User: The target is a histidine kinase from Pseudomonas, possibly a single domain of it, and the binder is a 93-residue minibinder.

Target: MLKDSHECAPPLPEFLLEAQALLAKSEDCLNHLHLIRNDEEAINCLLASLQSLAQIAARHAISPLAEFALHIHGVLKRTVHPVDLNDPILDALRSCLTLMAWQLELVDPHNGQLNLDDSEQLMLIGELTQQVTQNCTCASPSCSH

Starting design: SNLALAREMRRFAEENGLGEFAQLVLRAFWRLAKQGDEPISEAEKQGVIDEAADAKEHSPREDVRRSLDYLISIAPTPELRRLAREARDRVLN

Predicted structure:
Amino acid sequence: MLKDSHECAPPLPEFLLEAQALLAKSEDCLNHLHLIRNDEEAINCLLASLQSLAQIAARHAISPLAEFALHIHGVLKRTVHPVDLNDPILDALRSCLTLMAWQLELVDPHNGQLNLDDSEQLMLIGELTQQVTQNCTCASPSCSH
Amino acid sequence: SNLALAREMRRFAEENGLGEFAQLVLRAFWRLAKQGDEPISEAEKQGVIDEAADAKEHSPREDVRRSLDYLISIAPTPELRRLAREARDRVLN
């Protein structure tokens, strides 16, 4: 096995391949949820893939991508109790993953830079959060916001 | 550099309010374009056509037509231009 695995992060080309695979897995999980609403395995897969993507992006200091993946993960984690990912939530999530796919294509493969304004990212997270909040049935104040 | 093309495609999608499925077509095409001089396999060509067909089923027809006409206009090689034209012809005709 690679002795270089003691370094903090894989080389950037390996990161880009792994990040593409994690995003594709997230998209597959989302497609499955459109067919089988609230499938627990697909939800767990989606959450794990987003968390992994945030972690590897953070290790390469690609902060916009790491923050976006972590935000999506955080919003979705609030909806898993009780689980109800309705079509408006899935549509808002699709829009988030669509922007993330562009972010990943725009990472410079030689230095890892991603020069995008975060205003669209924040807008899409706001829309996802709004759909989650409108669907929330718990009495918690966090569900009301 | 090829990043300029990807930025232009993202801007086009934003300016035209393209839905997710139309944007998948743009990115499928971009992934082939960024591979440089490598010959495009028939499986790769079919992948772009399949994305366009999915976009037709899930997006306004005008968005799909606009996306494919755009790809024809900006294709960096004759092979990619032919692919974009084939996708348009097979999906919209």
């Amino acid at each position: 096995m690679l002795k270089d695995s003691h370094e903090c992060a894989p080389p950037l080309p390996e990161f880009l391949l792994e990040a593409q695979a994690l995003l594709a897995k997230s998209e597959d999980c989302l497609n499955h949820l459109h067919l089988i609403r609230n499938d627990e395995e697909a939800i767990n897969c989606l959450l794990a893939s987003l968390q992994s993507l945030a972690q590897i992006a953070a290790r390469h200091a690609i902060s916009p991508l790491a923050e976006f993946a972590l935000h999506i993960h955080g919003v979705l984690k609030r909806t898993v109790h009780p689980v109800d990912l309705n079509d408006p939530i899935l549509d808002a999530l699709r829009s988030c993953l669509t922007l993330m796919a562009w972010q990943l294509e725009l990472v410079d493969p030689h230095n890892g830079q991603l020069n995008l304004d975060d205003s669209e990212q924040l807008m899409l997270i706001g829309e996802l959060t709004q759909q989650v909040t409108q669907n929330c049935t718990c009495a918690s104040p966090s569900c009301s916001h | 550099s090829n990043l300029a093309l990807a930025r232009e495609m993202r801007r086009f999608a934003e300016e035209n309010g393209l839905g997710e499925f139309a944007q998948l077509v743009l990115r499928a095409f971009w992934r082939l374009a960024k591979q440089g001089d490598e010959p495009i396999s028939e499986a790769e060509k079919q992948g772009v056509i399949d994305e366009a067909a999915d976009a037709k089923e899930h997006s306004p027809r005008e968005d799909v037509r606009r996306s494919l006409d755009y790809l024809i206009s900006i294709a960096p090689t004759p092979e990619l231009r032919r692919l974009a034209r084939e996708a348009r012809d097979r999906v919209l005709n």

How does this design sit on the target?

Advisor: Its first two helices gather around target W102, which binder M9, R10, L26 and R27 lie against and binder Q23 hydrogen-bonds to. Binder R10 also forms a salt bridge with target E120, while binder W30, R31 and K34 converge on target E105. All structures and outcomes here are computed, with none measured in an experiment.

User: With the starting design as the current lead, what does E20L do?

Advisor: The mutant is predicted to bind more weakly. Binder E20, on helix 2, rests against target R94, and with leucine the binder cannot be placed reliably. Losing an acid beside that arginine may matter, though this is only an inference.

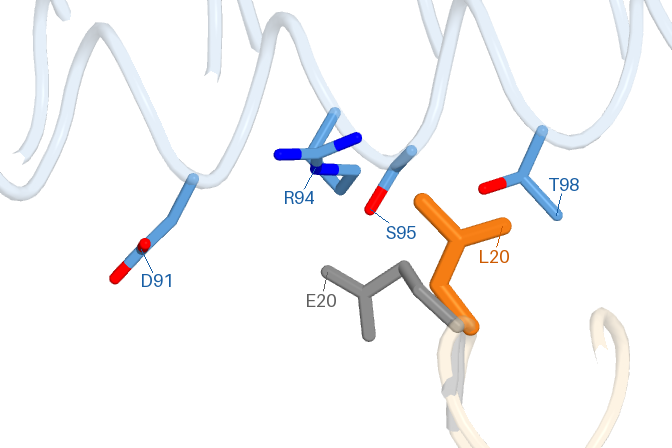
E20L overlaid on the earlier pose near target R94 and T98, with the old side chain gray, the new one orange and target residues blue. Here and below, any dashes link polar atoms that lie close in one sampled model; some don't hold up in repeat predictions, and the text doesn't count them.

User: What about Q23F with W30H?

Advisor: Weaker binding is predicted. On helix 2, Q23 hydrogen-bonds to target W102, and W30 to target E105. Phenylalanine cannot make the first bond, but the mutant's pose is uncertain and neither mutation can be blamed alone.

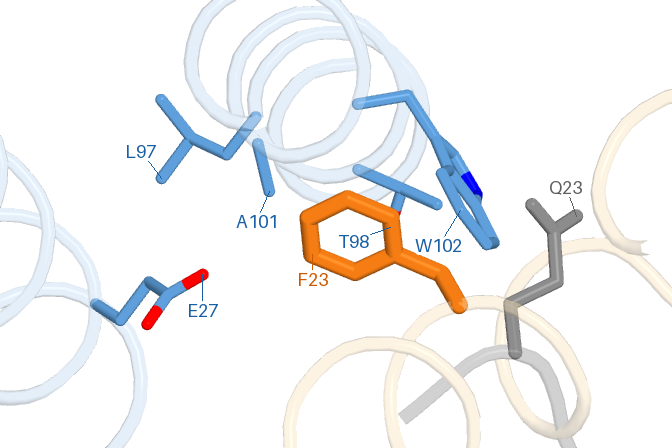
Q23F overlaid on the earlier pose near target T98, A101 and W102.

User: And Q23A by itself?

Advisor: It too is predicted to bind more weakly. No dependable pose emerges, but alanine lacks the amide that bonds to target W102 and has less reach toward target T98. The starting interface may rely on those contacts.

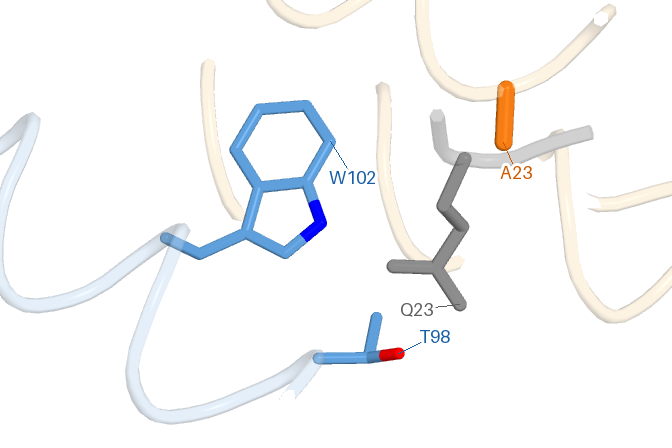
Q23A beside target T98 and W102.

User: How does R27I fare?

Advisor: Predicted binding weakens. The long arginine on helix 2 lies across target A101 and W102. A short, branched isoleucine may cover them less well, although its placement is unresolved.

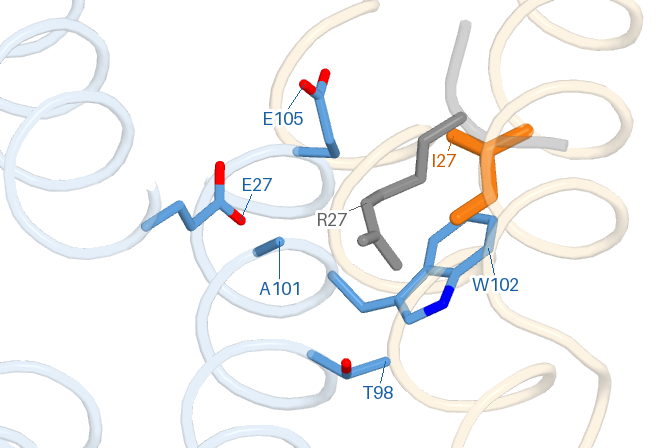
R27I overlaid on the earlier pose near target A101, W102 and E105.

User: What happens with Q23L and K34N?

Advisor: This mutant is expected to bind more weakly, so the starting design remains the current lead. It removes both the amide that bonds to target W102 and a charge that pairs with target E105. The new contacts are uncertain, and either loss could contribute.

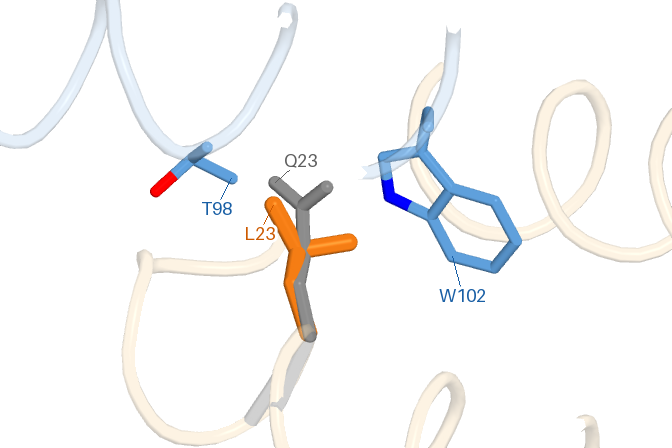
Q23L overlaid on the earlier pose beside target T98 and W102.

User: What about W30F with K56D?

Advisor: The pair is predicted to bind far more tightly and becomes the current lead. Binder W30 met only target E105, whereas F30 gives up the hydrogen bond and nestles against target W102, E105 and L106. Binder A6 gains contact with target W102 and L106 as binder R7 leaves the latter, and binder E20 trades target R94 for a hydrogen bond to target N31. Position 56, on helix 3, has no lasting contact either way. A better fit for the smaller ring is plausible, but the two mutations are never separated.

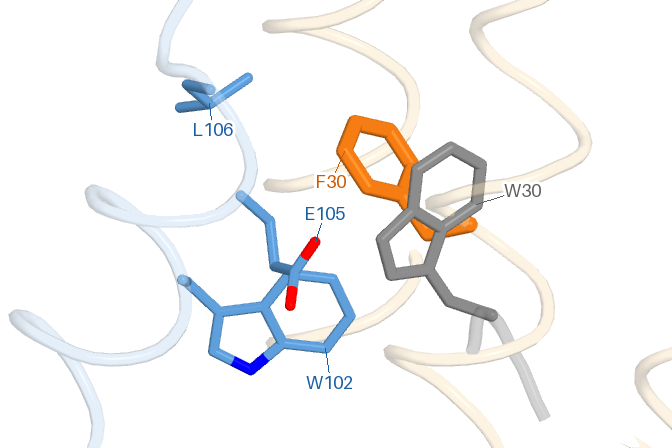
W30F beside target W102, E105 and L106.

User: What does N2L do on that background?

Advisor: It is predicted to bind much more weakly. Binder N2, at the start of helix 1, only grazes target L106, and the mutant has no trustworthy pose. The contacts do not explain so large a loss.

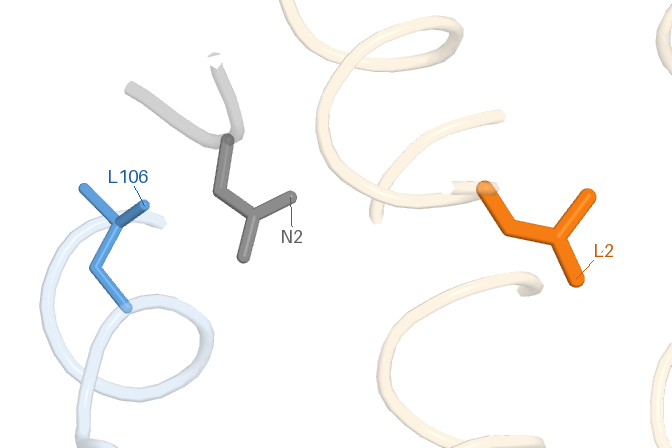
N2L overlaid on the earlier pose near target L106.

User: And L24R?

Advisor: Tighter binding is predicted, and R24 joins the current lead. The leucine on helix 2 had no consistent partner, while arginine forms salt bridges with target E27 and D28. Its length and positive charge appear to suit this acidic patch. Binder E20 also settles against target E27.

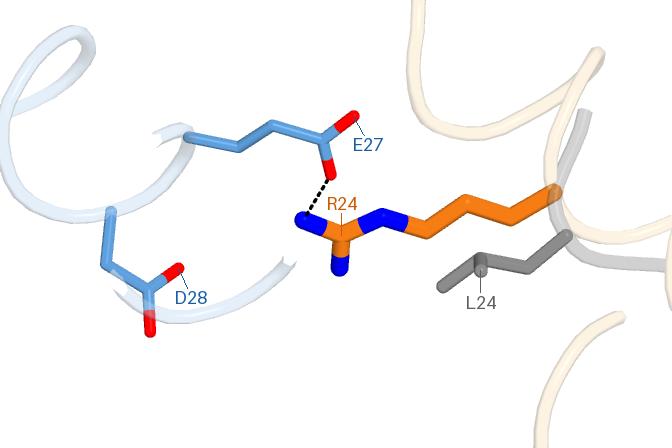
L24R beside target E27 and D28.

User: How does E20F compare?

Advisor: This mutant is predicted to bind more tightly and takes over as the current lead. Binder E20 sat near the like charge of target E27, whereas the ring lies against target E27, L30, N31, R94 and L97. Binder R24 gains a hydrogen bond to the backbone of target A24, although binder Q23 loses its hydrogen bond and binder K34 its salt bridge. Relief of repulsion and broader packing may both help. Leucine also removed the charge, but in the starting design, where this position rested on target R94 instead.

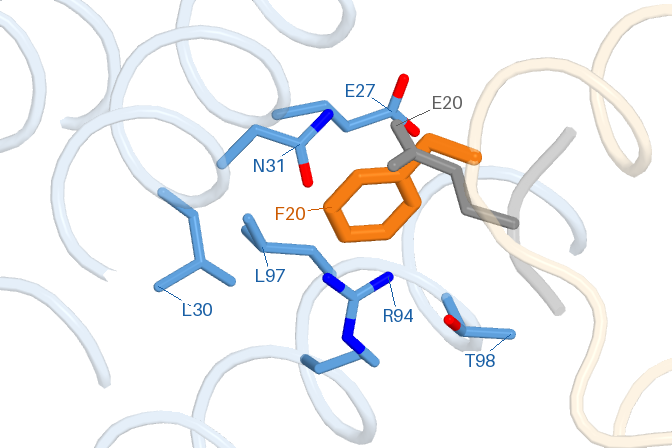
E20F among target E27, L30, N31, R94 and L97.

User: What about R10V together with F20W?

Advisor: Predicted binding is far weaker. On helix 1, V10 keeps contact with target W102 but loses target L99 and the salt bridge to target E120. The bulkier W20 shifts toward target L23, A24 and A101, and binder R24 loses its hold on target A24 and D28. Either mutation could be responsible.

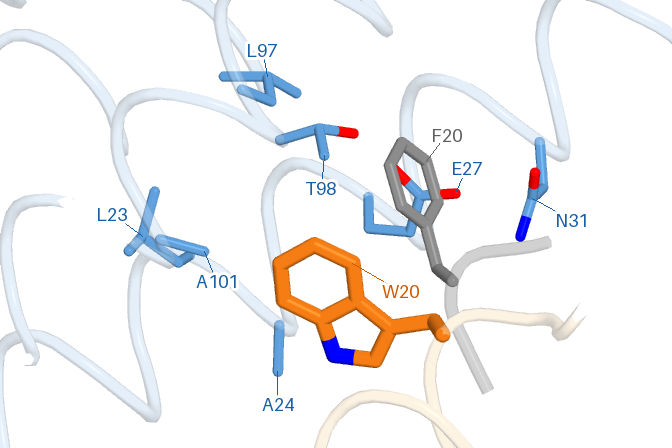
F20W among target L23, A24, E27 and A101.

User: And L3M with R27F?

Advisor: These are also predicted to bind much more weakly. M3, on helix 1, sits more fully against target L106. Binder F27 still covers target A101, W102 and E105, but lacks the salt bridge that R27 makes with target E27 in the current lead. Binder F20 also slips off target L30 and L97. The lost charge is a plausible cause, though it is not isolated.

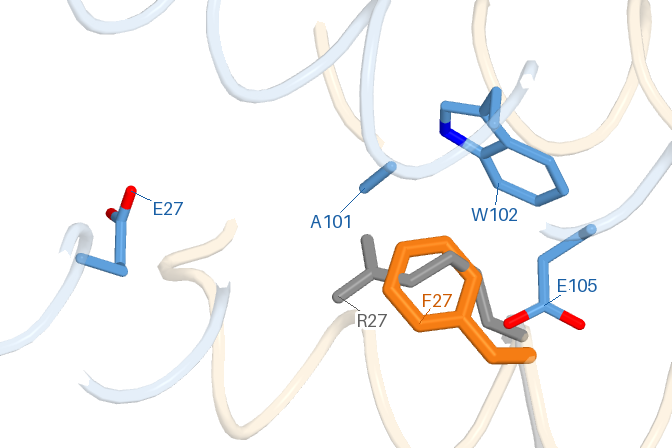
R27F beside target E27, A101, W102 and E105.

User: What does Q23L do alone?

Advisor: Predicted binding is about the same, so the current lead stays. Both side chains merely brush target T98 and W102, and binder R27 gains a salt bridge to target E105. Since Q23 no longer makes its original hydrogen bond, there may be little left to lose.

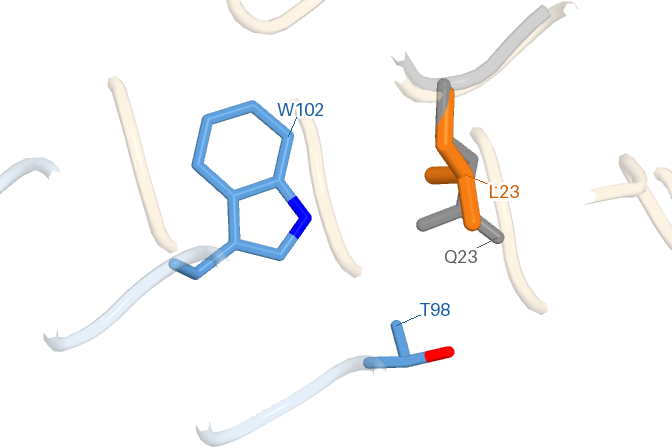
Q23L beside target T98 and W102.

User: How about M9Y?

Advisor: It leaves predicted binding essentially unchanged and is not kept. Methionine and tyrosine both lean on target W102 from helix 1, and the ring finds no additional partner.

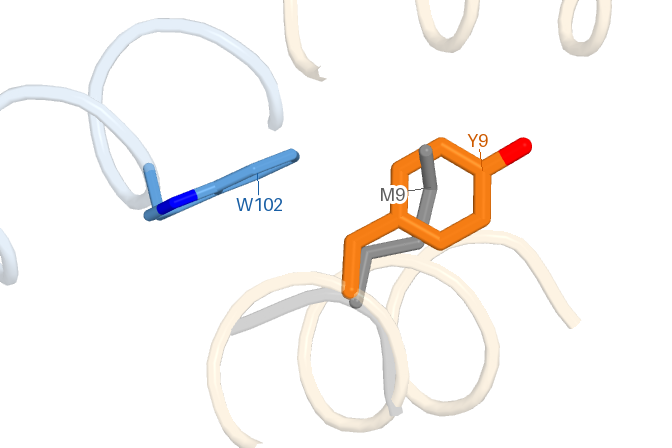
M9Y beside target W102.

User: And F20Q?

Advisor: The mutant is predicted to bind about as tightly, and F20 stays. Glutamine replaces the ring's broad packing with hydrogen bonds to target N31 and R94, still resting on the latter. Binder Q23 and K34 regain their original polar contacts, while binder R24 loses target A24 and binder R27 its salt bridge. The exchanges seem to balance, so an aromatic ring appears optional here.

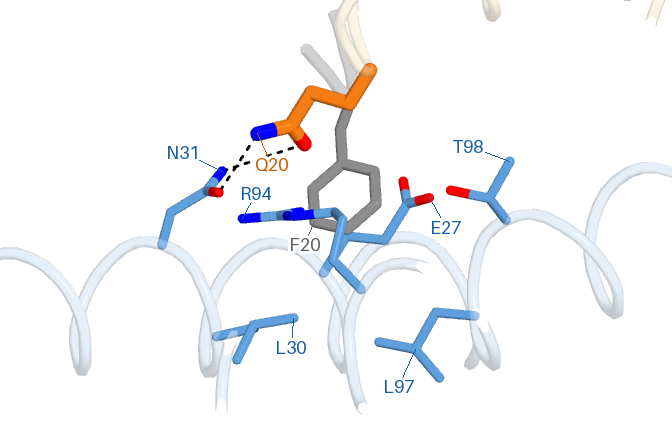
F20Q among target E27, L30, N31, R94 and L97.

User: What if F20Q comes with A22L?

Advisor: Again there is no appreciable change in predicted binding, and neither is carried forward. The glutamine bonds to target N31 and R94 as before, while binder R24 lets go of target A24 and E27. Position 22, on helix 2, makes no persistent target contact as alanine or leucine.

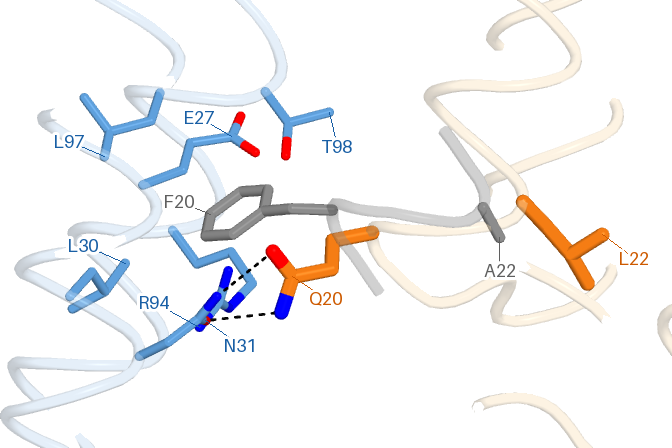
F20Q and A22L, with target E27, N31 and R94.

User: What does R31E do?

Advisor: It is predicted to bind far more weakly than the current lead. On helix 2, R31 lies against target E105 and forms a salt bridge with it, whereas glutamate puts a like charge there. Repulsion is the likely cause, and binder F20 also loses target L30 and L97. A restored salt bridge from binder K34 evidently does not compensate.

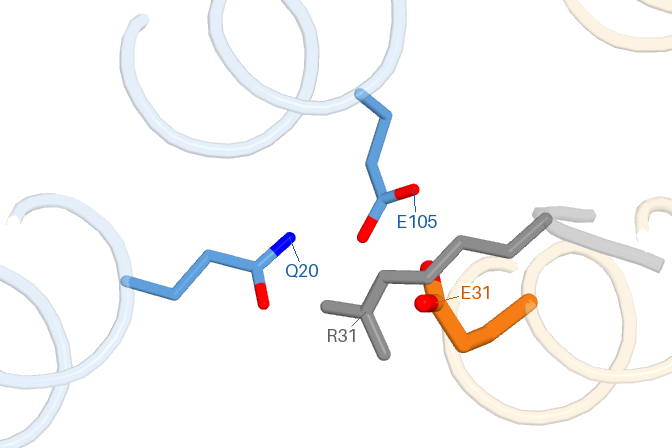
R31E with target Q20 and E105.

User: And A6G?

Advisor: Predicted binding holds level, so A6 stays. Without its methyl group, this helix 1 residue only skims target W102 and L106. Binder L3 and R7 close onto target L106, perhaps offsetting that loss and the contacts shed by binder F20 and R24.

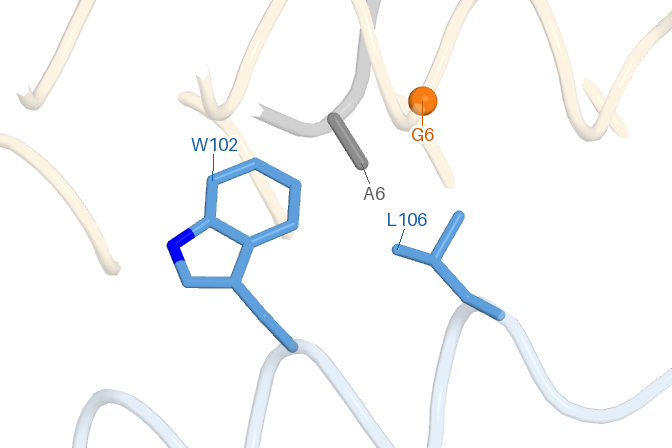
A6G beside target W102 and L106.

User: Which design is best overall, and what does this target want?

Advisor: The best carries E20F, L24R, W30F and K56D. It is predicted to bind far more tightly than the start, with a confidently modelled interface.

Final design: SNLALAREMRRFAEENGLGFFAQRVLRAFFRLAKQGDEPISEAEKQGVIDEAADADEHSPREDVRRSLDYLISIAPTPELRRLAREARDRVLN

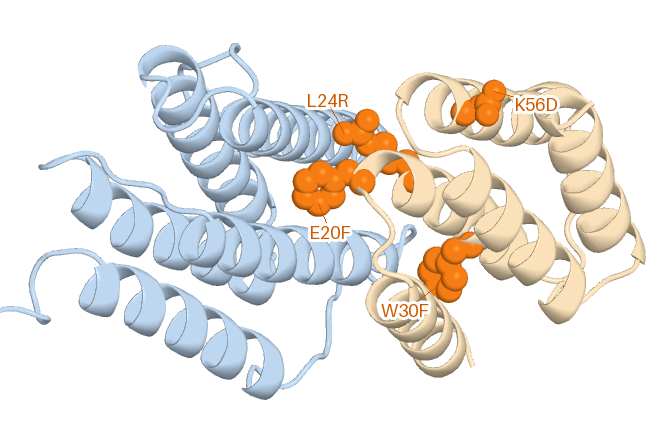
The final complex, with the target pale blue, the binder pale orange and the side chains that differ from the start as orange spheres.

The predictions favor a binder that surrounds target W102, here through A6, M9, R10, L26, R27 and F30. Phenylalanine at binder position 30 also reaches target L106, although its benefit is seen only alongside K56D.

Around that core, they favor arginines facing the target's acids: binder R24 at target E27 and D28, binder R27 at target E27, binder R31 at target E105, and binder R10 at target E120. Single mutations support arginine at 24, 27 and 31, while the evidence at 10 comes from a double mutant. Binder position 20 does best with an uncharged residue that either packs broadly, like phenylalanine, or hydrogen-bonds, like glutamine. The final design also tolerates A6G, M9Y or Q23L.

The predictions argue against an acid at binder position 31, isoleucine at 27 and, for unclear reasons, leucine at 2. They also disfavor R10V with F20W, L3M with R27F and, in the starting design, E20L or Q23A.